A lone tryptophan marks this binding site, sitting at the start of a loop with a glutamate close by on either side. It belongs to the target, a SpoOB-type sensor kinase protein from Desmospora, or possibly one domain of it. The binder is a nanobody. All structures and effects on binding described here are computed predictions, not laboratory measurements.

Target sequence: MGKWLYALPIAGWLVVMAVQPWGRNAGLIMALIGWLLLIWCWHRYHVIGQAEKEKQIDRFLRLWSNQRHDWLNHIQVISAYASLEQTEKITAHLQILTSELATEREGAVVKDPSLALFLSTLRMEWIEWKTEVTVSSEVATLGGPAARLVENTLRHMMDWITALAPADGEPGELWIQLEQEGNKGILIRLEGEPETWPTLTESDWSRLRNTITLKKAQLQPQAHGVTVYLPLR

Starting nanobody: EVQLVESGGGLVQTGGSLRLSCTASGSLSIFQYMGWYRQVPGTQYELVAGISSDGVPDYEDSVKGRFTISRDNAKNTLYLQMNSLKPEDTGMYYCAGRIPFEAGRSWGQGTQVTVSS

The two are predicted to dock like this:
């Protein structure tokens, strides 16, 4: 949606050229302005498109590297059990791995590719948390701008809470719920365990509040969680 | 292993300005979220300003409007422009960044900011 705003100056200029007949010299000047606007809009569109491609490639490479590392760890564990001739432990580890892969298939299928990738890799990206994501069918069908808003907001919320997580320890459980409230907006809920949910100060809440206010979102703190309401209108 | 080095601290009068810099030994783009932490002696760290890889900053209320965080991936540097400094801003300022897919944060060694009355 935002990238189409770069065409608005050209559209406005074309309307002016269509409705105002004026002298040849003035018309030539307006035509030159139109060509300069076209060149400028093309350049900005191309530059933004390349930056987005590079960002997505970098994200994919980081995800790929992490996935390879995860598989190497599993192979190392299996190899260790094989060396110790502990067939029962090999079988148990494989059952856990199979269960983890099956769990990744639960929930509504998200149609927007970027949002789907983000949600499916969220646990790997923020390894401090053992996340479980629940997506309503309405959110699963979100497209383009709305899906981007949800993705970016949830990413910021994850960065915010993870910056407050304990330095060490086992991953805490974190439940993430994405729901659409009628046609008005989207609710993003984070809920943690009492043992692993950080103690939040007003300074911490102010950082989140100040950011989401720019998105016209509303914040509702909870004892071991937070809900953010994103208006779609 | 990417190292973070802060610079730009010092002594300044109330109402003055400082610009802190945090230079990475490698690519700054590996950090998804970076921030400036402040520690007043005898207290815990507090995160006063952060910035995501998208360039979206967050600020606590006490520094909003006075501090500006920015990152320049081309120069591998995170900045904190501190204006209208107050004695309450005195403390050790640390740059920290989180690499996605990895637990923990990379920390700098800190730079002292002292605001005199």
């Amino acid at each position: 949606m935002g990238k189409w705003l770069y065409a608005l100056p050209i559209a406005g200029w074309l309307v002016v050229m269509a409705v105002q007949p004026w002298g040849r010299n003035a018309g030539l000047i307006m035509a030159l302005i139109g060509w300069l606007l076209l060149i400028w809009c093309w350049h900005r569109y191309h530059v933004i498109g390349q930056a987005e491609k590079e960002k997505q490639i970098d994200r994919f490479l980081r995800l790929w590297s992490n996935q390879r590392h995860d598989w190497l760890n599993h192979i190392q564990v299996i190899s260790a059990y094989a060396s110790l001739e502990q067939t029962e432990k090999i079988t148990a580890h494989l059952q856990i791995l199979t269960s983890e892969l099956a769990t990744e298939r639960e929930g509504a299928v998200v149609k927007d590719p970027s949002l789907a990738l983000f949600l499916s890799t969220l646990r790997m990206e923020w390894i401090e948390w053992k996340t479980e994501v629940t997506v309503s069918s309405e959110v699963a069908t979100l497209g383009g701008p709305a899906a981007r808003l949800v993705e970016n907001t949830l990413r910021h919320m994850m960065d915010w809470i993870t910056a407050l997580a304990p330095a060490d320890g086992e991953p805490g459980e974190l439940w993430i719920q994405l729901e659409q409230e009628g046609n008005k907006g989207i609710l993003i809920r984070l809920e943690g365990e009492p043992e692993t949910w950080p103690t939040l100060t007003e300074s911490d809440w102010s950082r989140l509040r100040n950011t989401i206010t720019l998105k016209k979102a509303q914040l509702q703190p909870q004892a071991h969680g937070v809900t953010v309401y994103l208006p779609l209108r | 292993e990417v190292q973070l080095v802060e610079s730009g601290g010092g002594l300044v009068q109330t109402g003055g300005s400082l610009r802190l810099s945090c230079t990475a030994s490698g690519s700054l783009s590996i950090f998804q979220y970076m921030g400036w932490y402040r520690q007043v002696p005898g207290t815990q760290y507090e995160l006063v300003a952060g910035i995501s890889s998208d360039g979206v900053p967050d600020y606590e209320d006490s520094v909003k409007g006075r501090f500006t965080i920015s990152r320049d991936n081309a120069k591998n540097t995170l900045y904190l422009q501190m204006n209208s400094l107050k004695p309450e801003d005195t403390g050790m300022y640390y740059c920290a960044g989180r690499i996605p897919f990895e637990a923990g944060r990379s920390w700098g060694q800190g730079t002292q900011v002292t605001v005199s009355s």

Numbering runs sequentially along each chain, with no antibody scheme. Initially, the nanobody's CDR1 and CDR3 meet that tryptophan, W126, while CDR2 and the adjoining framework lie along the target helix carrying R207. Each mutant is compared with its parent, the best design so far.

## Mutant 1: position 33

Changing Y to N at position 33, in CDR1, makes the design rank far lower. The parent's tyrosine rests against target D159 and A163, whereas the mutant cannot be placed reliably. Asparagine is probably too small to replace the ring's packing.

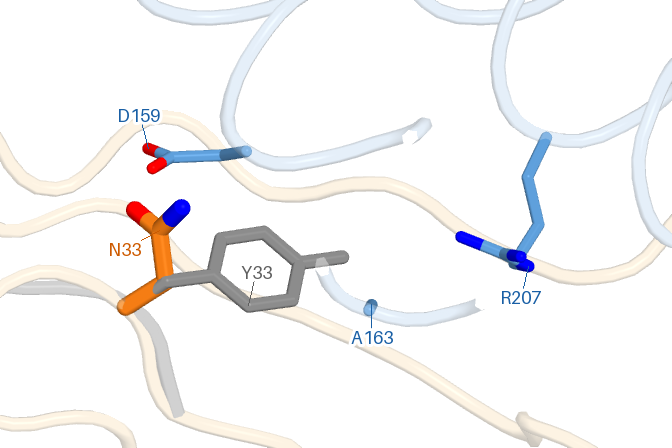
Y to N at position 33 is overlaid on the parent's pose, with the old side chain gray, the new one orange, and target D159, A163 and R207 blue. Dashes in these pictures mark polar contacts in a single prediction; a bond that most other predictions lack is treated as absent in the text.

## Mutant 2: positions 32, 98 and 104

Q to R at position 32, R to H at position 98 and G to K at position 104 together come out ahead in the prediction, and this mutant becomes the parent. In CDR1, Q32 hydrogen-bonds to target E125 and leans on W126. Its replacement stays against W126, bonds to the E125 backbone and adds salt bridges to target E128 and D159.

In CDR3, H98 gives up the arginine's contacts with target E125 and W126, keeps T162, and trades the E128 salt bridge for a hydrogen bond. Binder G104 grazes E128, while K104 makes no lasting contact. The pose also shifts, bringing binder L47 against target L164 and breaking the backbone hydrogen bond from binder Y59 to target N210. Position 32 may be the better place from which to offer the acidic patch a positive charge, but the changes share the credit.

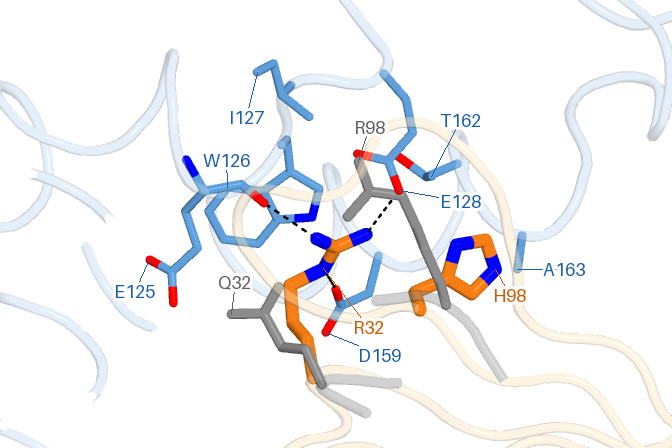
Q to R at position 32 and R to H at position 98 appear with target E125, W126, E128, D159 and T162.

## Mutant 3: position 105

With R to F at position 105, in CDR3, predicted affinity decreases sharply. The arginine hydrogen-bonds to the backbone of target A163 and A165, where a helix ends. A phenyl ring cannot donate those bonds, which may explain why no dependable binding mode emerges.

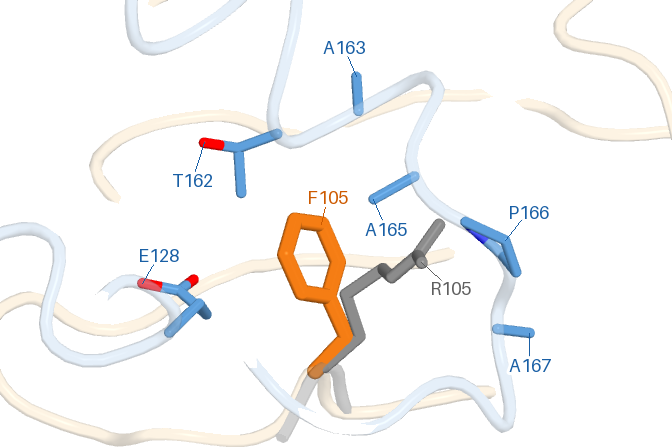
R to F at position 105 is overlaid on the parent's pose beside target A163, A165 and A167.

## Mutant 4: positions 102, 103 and 105

E to F at position 102, A to I at position 103 and R to K at position 105 jointly score far below the parent. Binder E102 and A103 only skim the target around I127 and E128, while R105 holds its backbone. The mutant's placement is uncertain. Lysine may not reproduce arginine's hydrogen bonds, but the added bulk in CDR3 could equally be responsible.

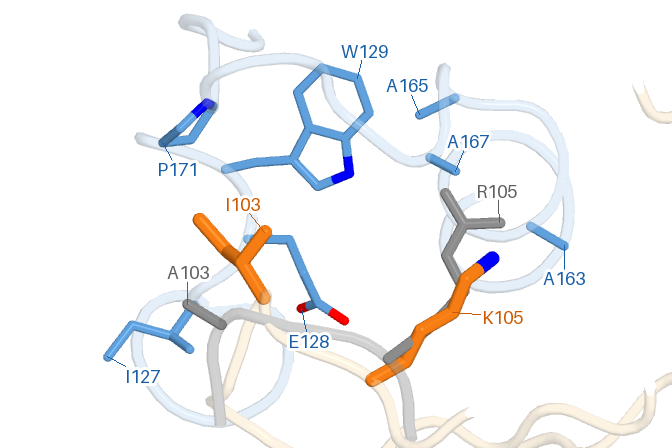
R to K at position 105 and A to I at position 103 are overlaid near target I127, E128, A163 and A165.

## Mutant 5: position 32

The predicted effect of R to D at position 32 is strongly negative. The parent's salt bridges to target E128 and D159 need a positive side chain, and the mutant finds no convincing fit. Aspartate is likely repelled by those same carboxylates.

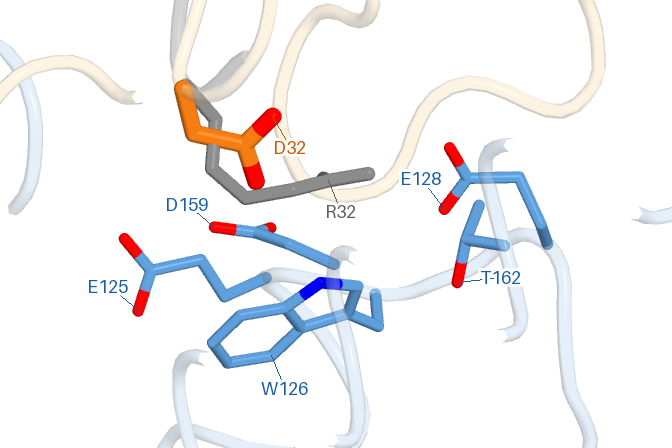
R to D at position 32 is superimposed among target E125, W126, E128 and D159.

## Mutant 6: position 50

G to R at position 50, in CDR2, comes out far behind in the prediction. The glycine lightly touches target R207, and with arginine there the complex is poorly defined. A long cationic side chain plausibly crowds the interface and repels R207.

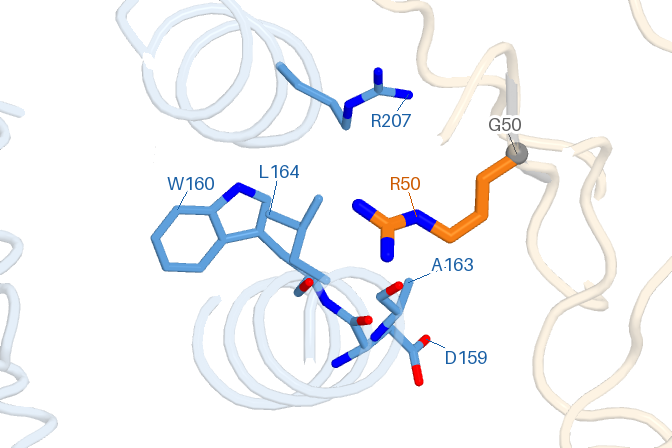
G to R at position 50 is laid onto the parent's pose near target D159, W160, L164 and R207.

## Mutant 7: position 57

The mutant with P to T at position 57, in CDR2, ranks higher and becomes the parent. The proline has no steady target contact by this stage, and threonine merely brushes target T211. The contacts do not explain the gain.

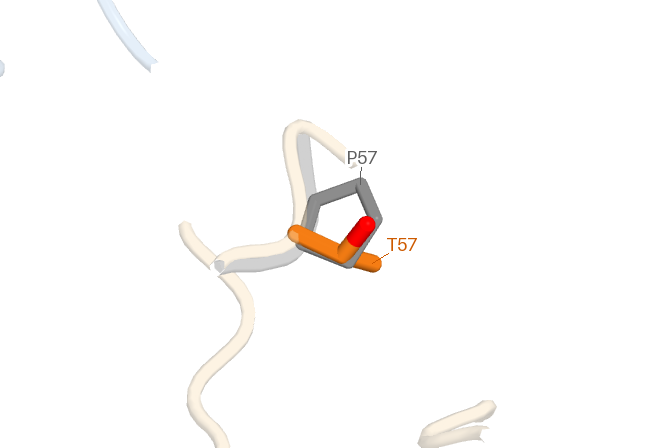
P to T at position 57 is shown with no target residue near enough to draw.

## Mutant 8: position 32

R to E at position 32 scores far below the new parent. Arginine pairs with target E128 and D159, whereas glutamate leaves the nanobody without a credible placement. Its extra reach over aspartate offers no rescue, consistent with a need for positive charge here.

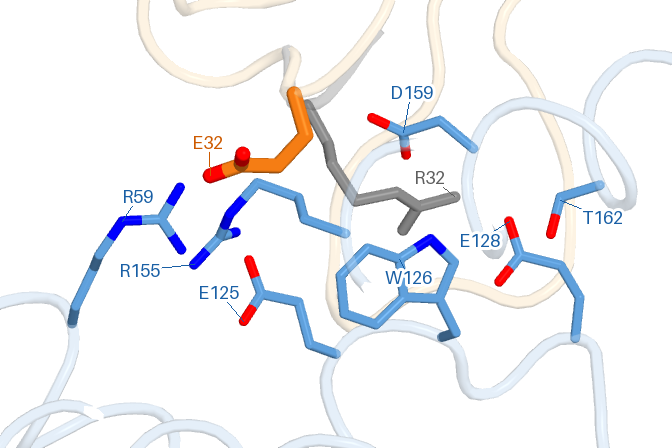
R to E at position 32 is overlaid beside target E125, W126, E128 and D159.

## Mutant 9: positions 52, 59 and 101

Combining S to T at position 52, Y to F at position 59 and F to L at position 101 greatly decreases predicted affinity. In the parent's CDR2, S52 grazes target H156 and D159, and Y59 grazes target R207. F101, in CDR3, nestles against target R62, L63, M124 and E125. The mutant has no trustworthy pose. Losing the ring is the likeliest cause, though that change is not isolated.

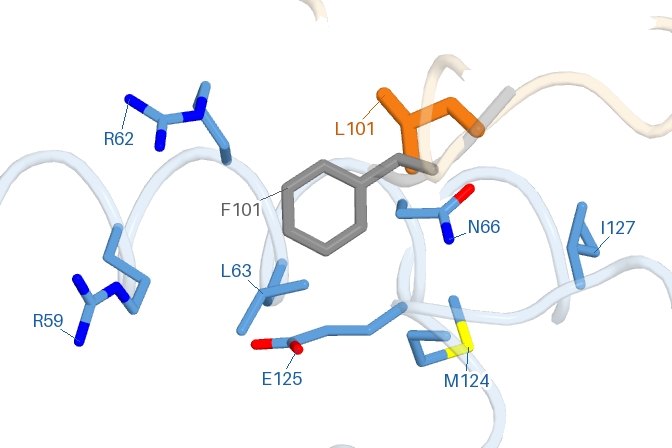
F to L at position 101 is shown with target R62, L63, M124 and E125.

## Mutant 10: position 56

V to N at position 56, in CDR2, ranks much lower. Valine fits against target H156 and T211, while the asparagine mutant does not dock convincingly. This spot seems to prefer a compact nonpolar group to an amide that must shed water.

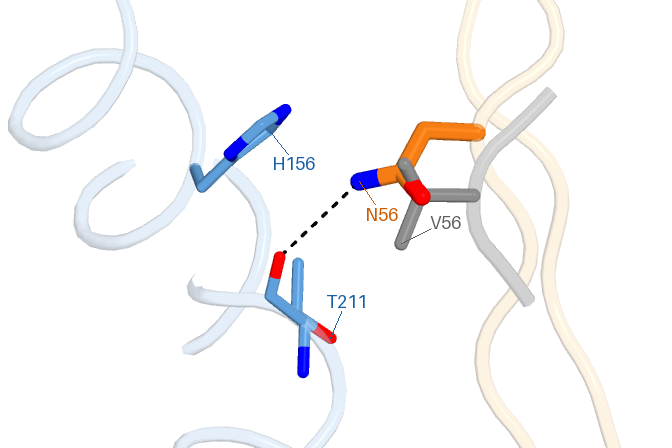
V to N at position 56 is shown with target H156 and T211.

## Mutant 11: positions 52, 101 and 103

For S to G at position 52, F to N at position 101 and A to G at position 103, the predicted effect is strongly negative. Binder positions 52 and 103 make only glancing contacts before and after. N101 keeps the main-chain hydrogen bond to target M124 and gains a bond to target N66, but the ring's packing disappears. Polar contacts apparently do not replace it, although the glycines may also loosen their loops.

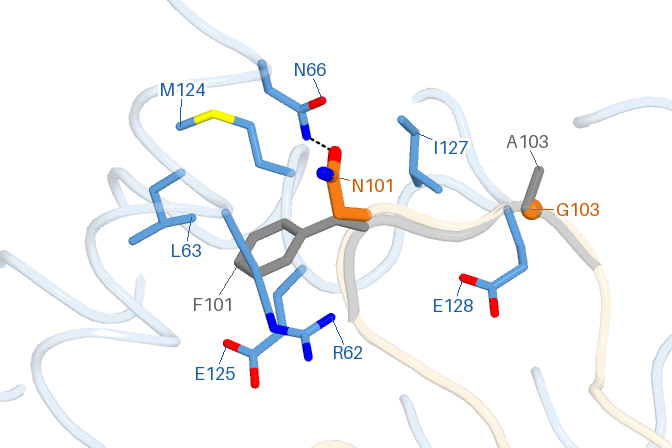
F to N at position 101 and A to G at position 103 appear with target R62, L63, N66, M124 and I127.

## Mutant 12: positions 32, 57 and 103

R to Y at position 32, T to I at position 57 and A to G at position 103 come out far behind in the prediction. Binder T57 and A103 hardly engage the target, so suspicion for the ill-defined complex falls, unproven, on tyrosine's inability to form the salt bridges of R32.

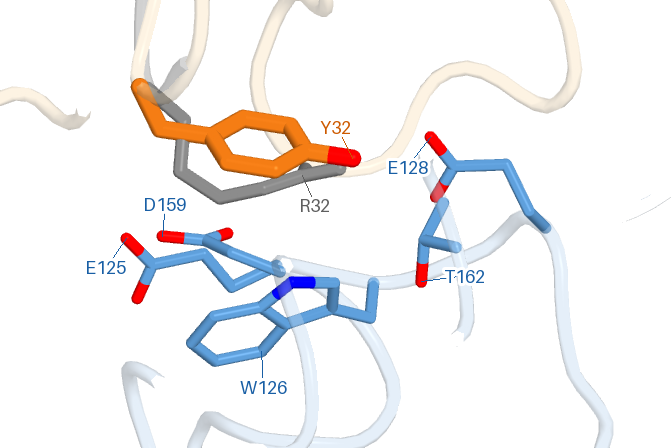
R to Y at position 32 is superimposed near target W126, E128 and D159.

## Mutant 13: positions 32, 102 and 105

With R to F at position 32, E to M at position 102 and R to S at position 105, the design ranks far lower. Binder E102 is peripheral, but R32 bridges to the target's acidic patch, and R105 holds target A163, A165 and A167. Either loss could account for the mutant's unsettled placement.

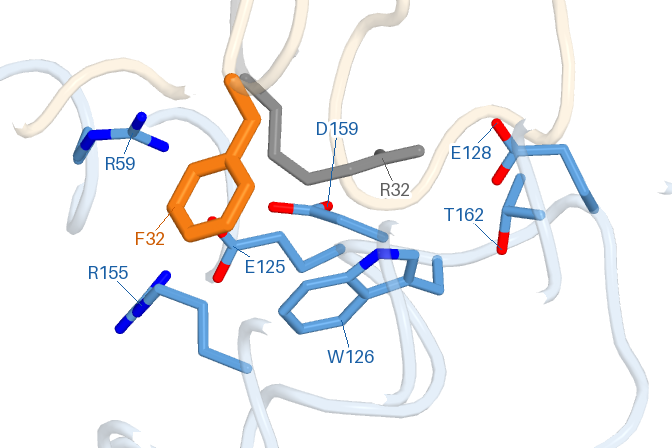
R to F at position 32 is overlaid among target E125, W126, E128 and D159.

## Mutant 14: positions 52, 58 and 101

S to R at position 52, D to T at position 58 and F to L at position 101 score far below the parent. Binder D58 lies against target R207 and T211 and forms a salt bridge with R207, which threonine cannot do. The mutant also loses the F101 ring and gains bulk at the lightly engaged position 52. No reliable complex results, and the causes cannot be separated.

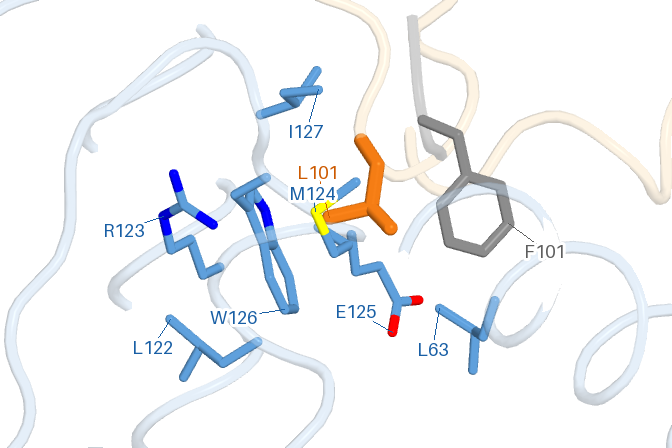
F to L at position 101 is laid onto the parent's pose near target L63, M124 and E125.

## Mutant 15: position 32

On changing R to A at position 32, predicted affinity decreases steeply. Alanine removes the side chain that reaches target E125, W126, E128 and D159, and the pose becomes uncertain. Since it adds neither bulk nor negative charge, the arginine's own contacts appear to matter. The starting design may tolerate glutamine here because its R98 supplies a salt bridge to E128.

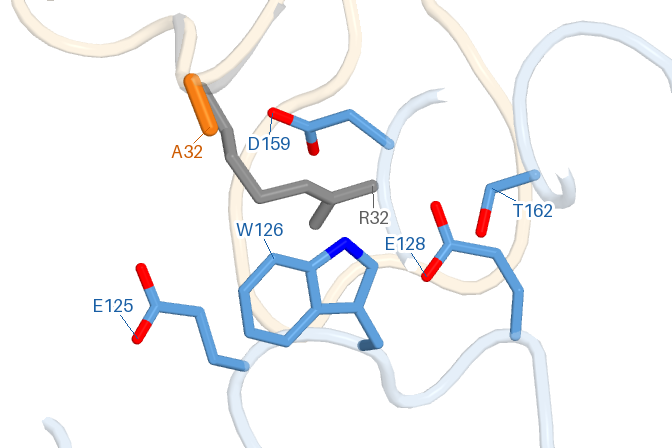
R to A at position 32 is overlaid beside target E125, W126, E128 and D159.

## What the predictions favor

The best design is mutant 7, which ranks far higher than the start and has a moderately confident predicted interface. It carries Q to R at position 32, P to T at position 57, R to H at position 98 and G to K at position 104.

Final nanobody: EVQLVESGGGLVQTGGSLRLSCTASGSLSIFRYMGWYRQVPGTQYELVAGISSDGVTDYEDSVKGRFTISRDNAKNTLYLQMNSLKPEDTGMYYCAGHIPFEAKRSWGQGTQVTVSS

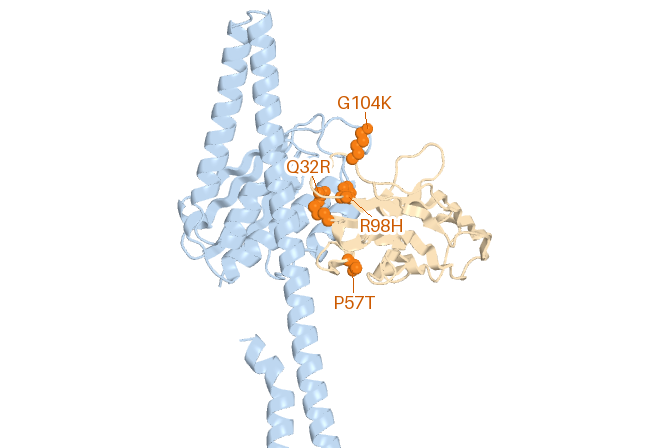
The final complex shows the target in pale blue and the binder in pale orange, with side chains that differ from the start as orange spheres.

The predictions favor a binder that complements the target's charges: arginine at position 32, alongside H98, for the acidic patch around target W126, and binder D58 and E60 for target R207. They also favor arginine at position 105 to donate hydrogen bonds to the backbone of target A163 and A165.

For packing, they favor aromatic rings at binder position 33, against target D159 and A163, and probably at 101, against target R62, L63, M124 and E125. A compact nonpolar side chain suits position 56, and threonine is preferred to proline at 57. They disfavor acidic or neutral replacements for binder R32, asparagine in the packing positions, phenylalanine at 105, and a bulky positive residue in place of G50.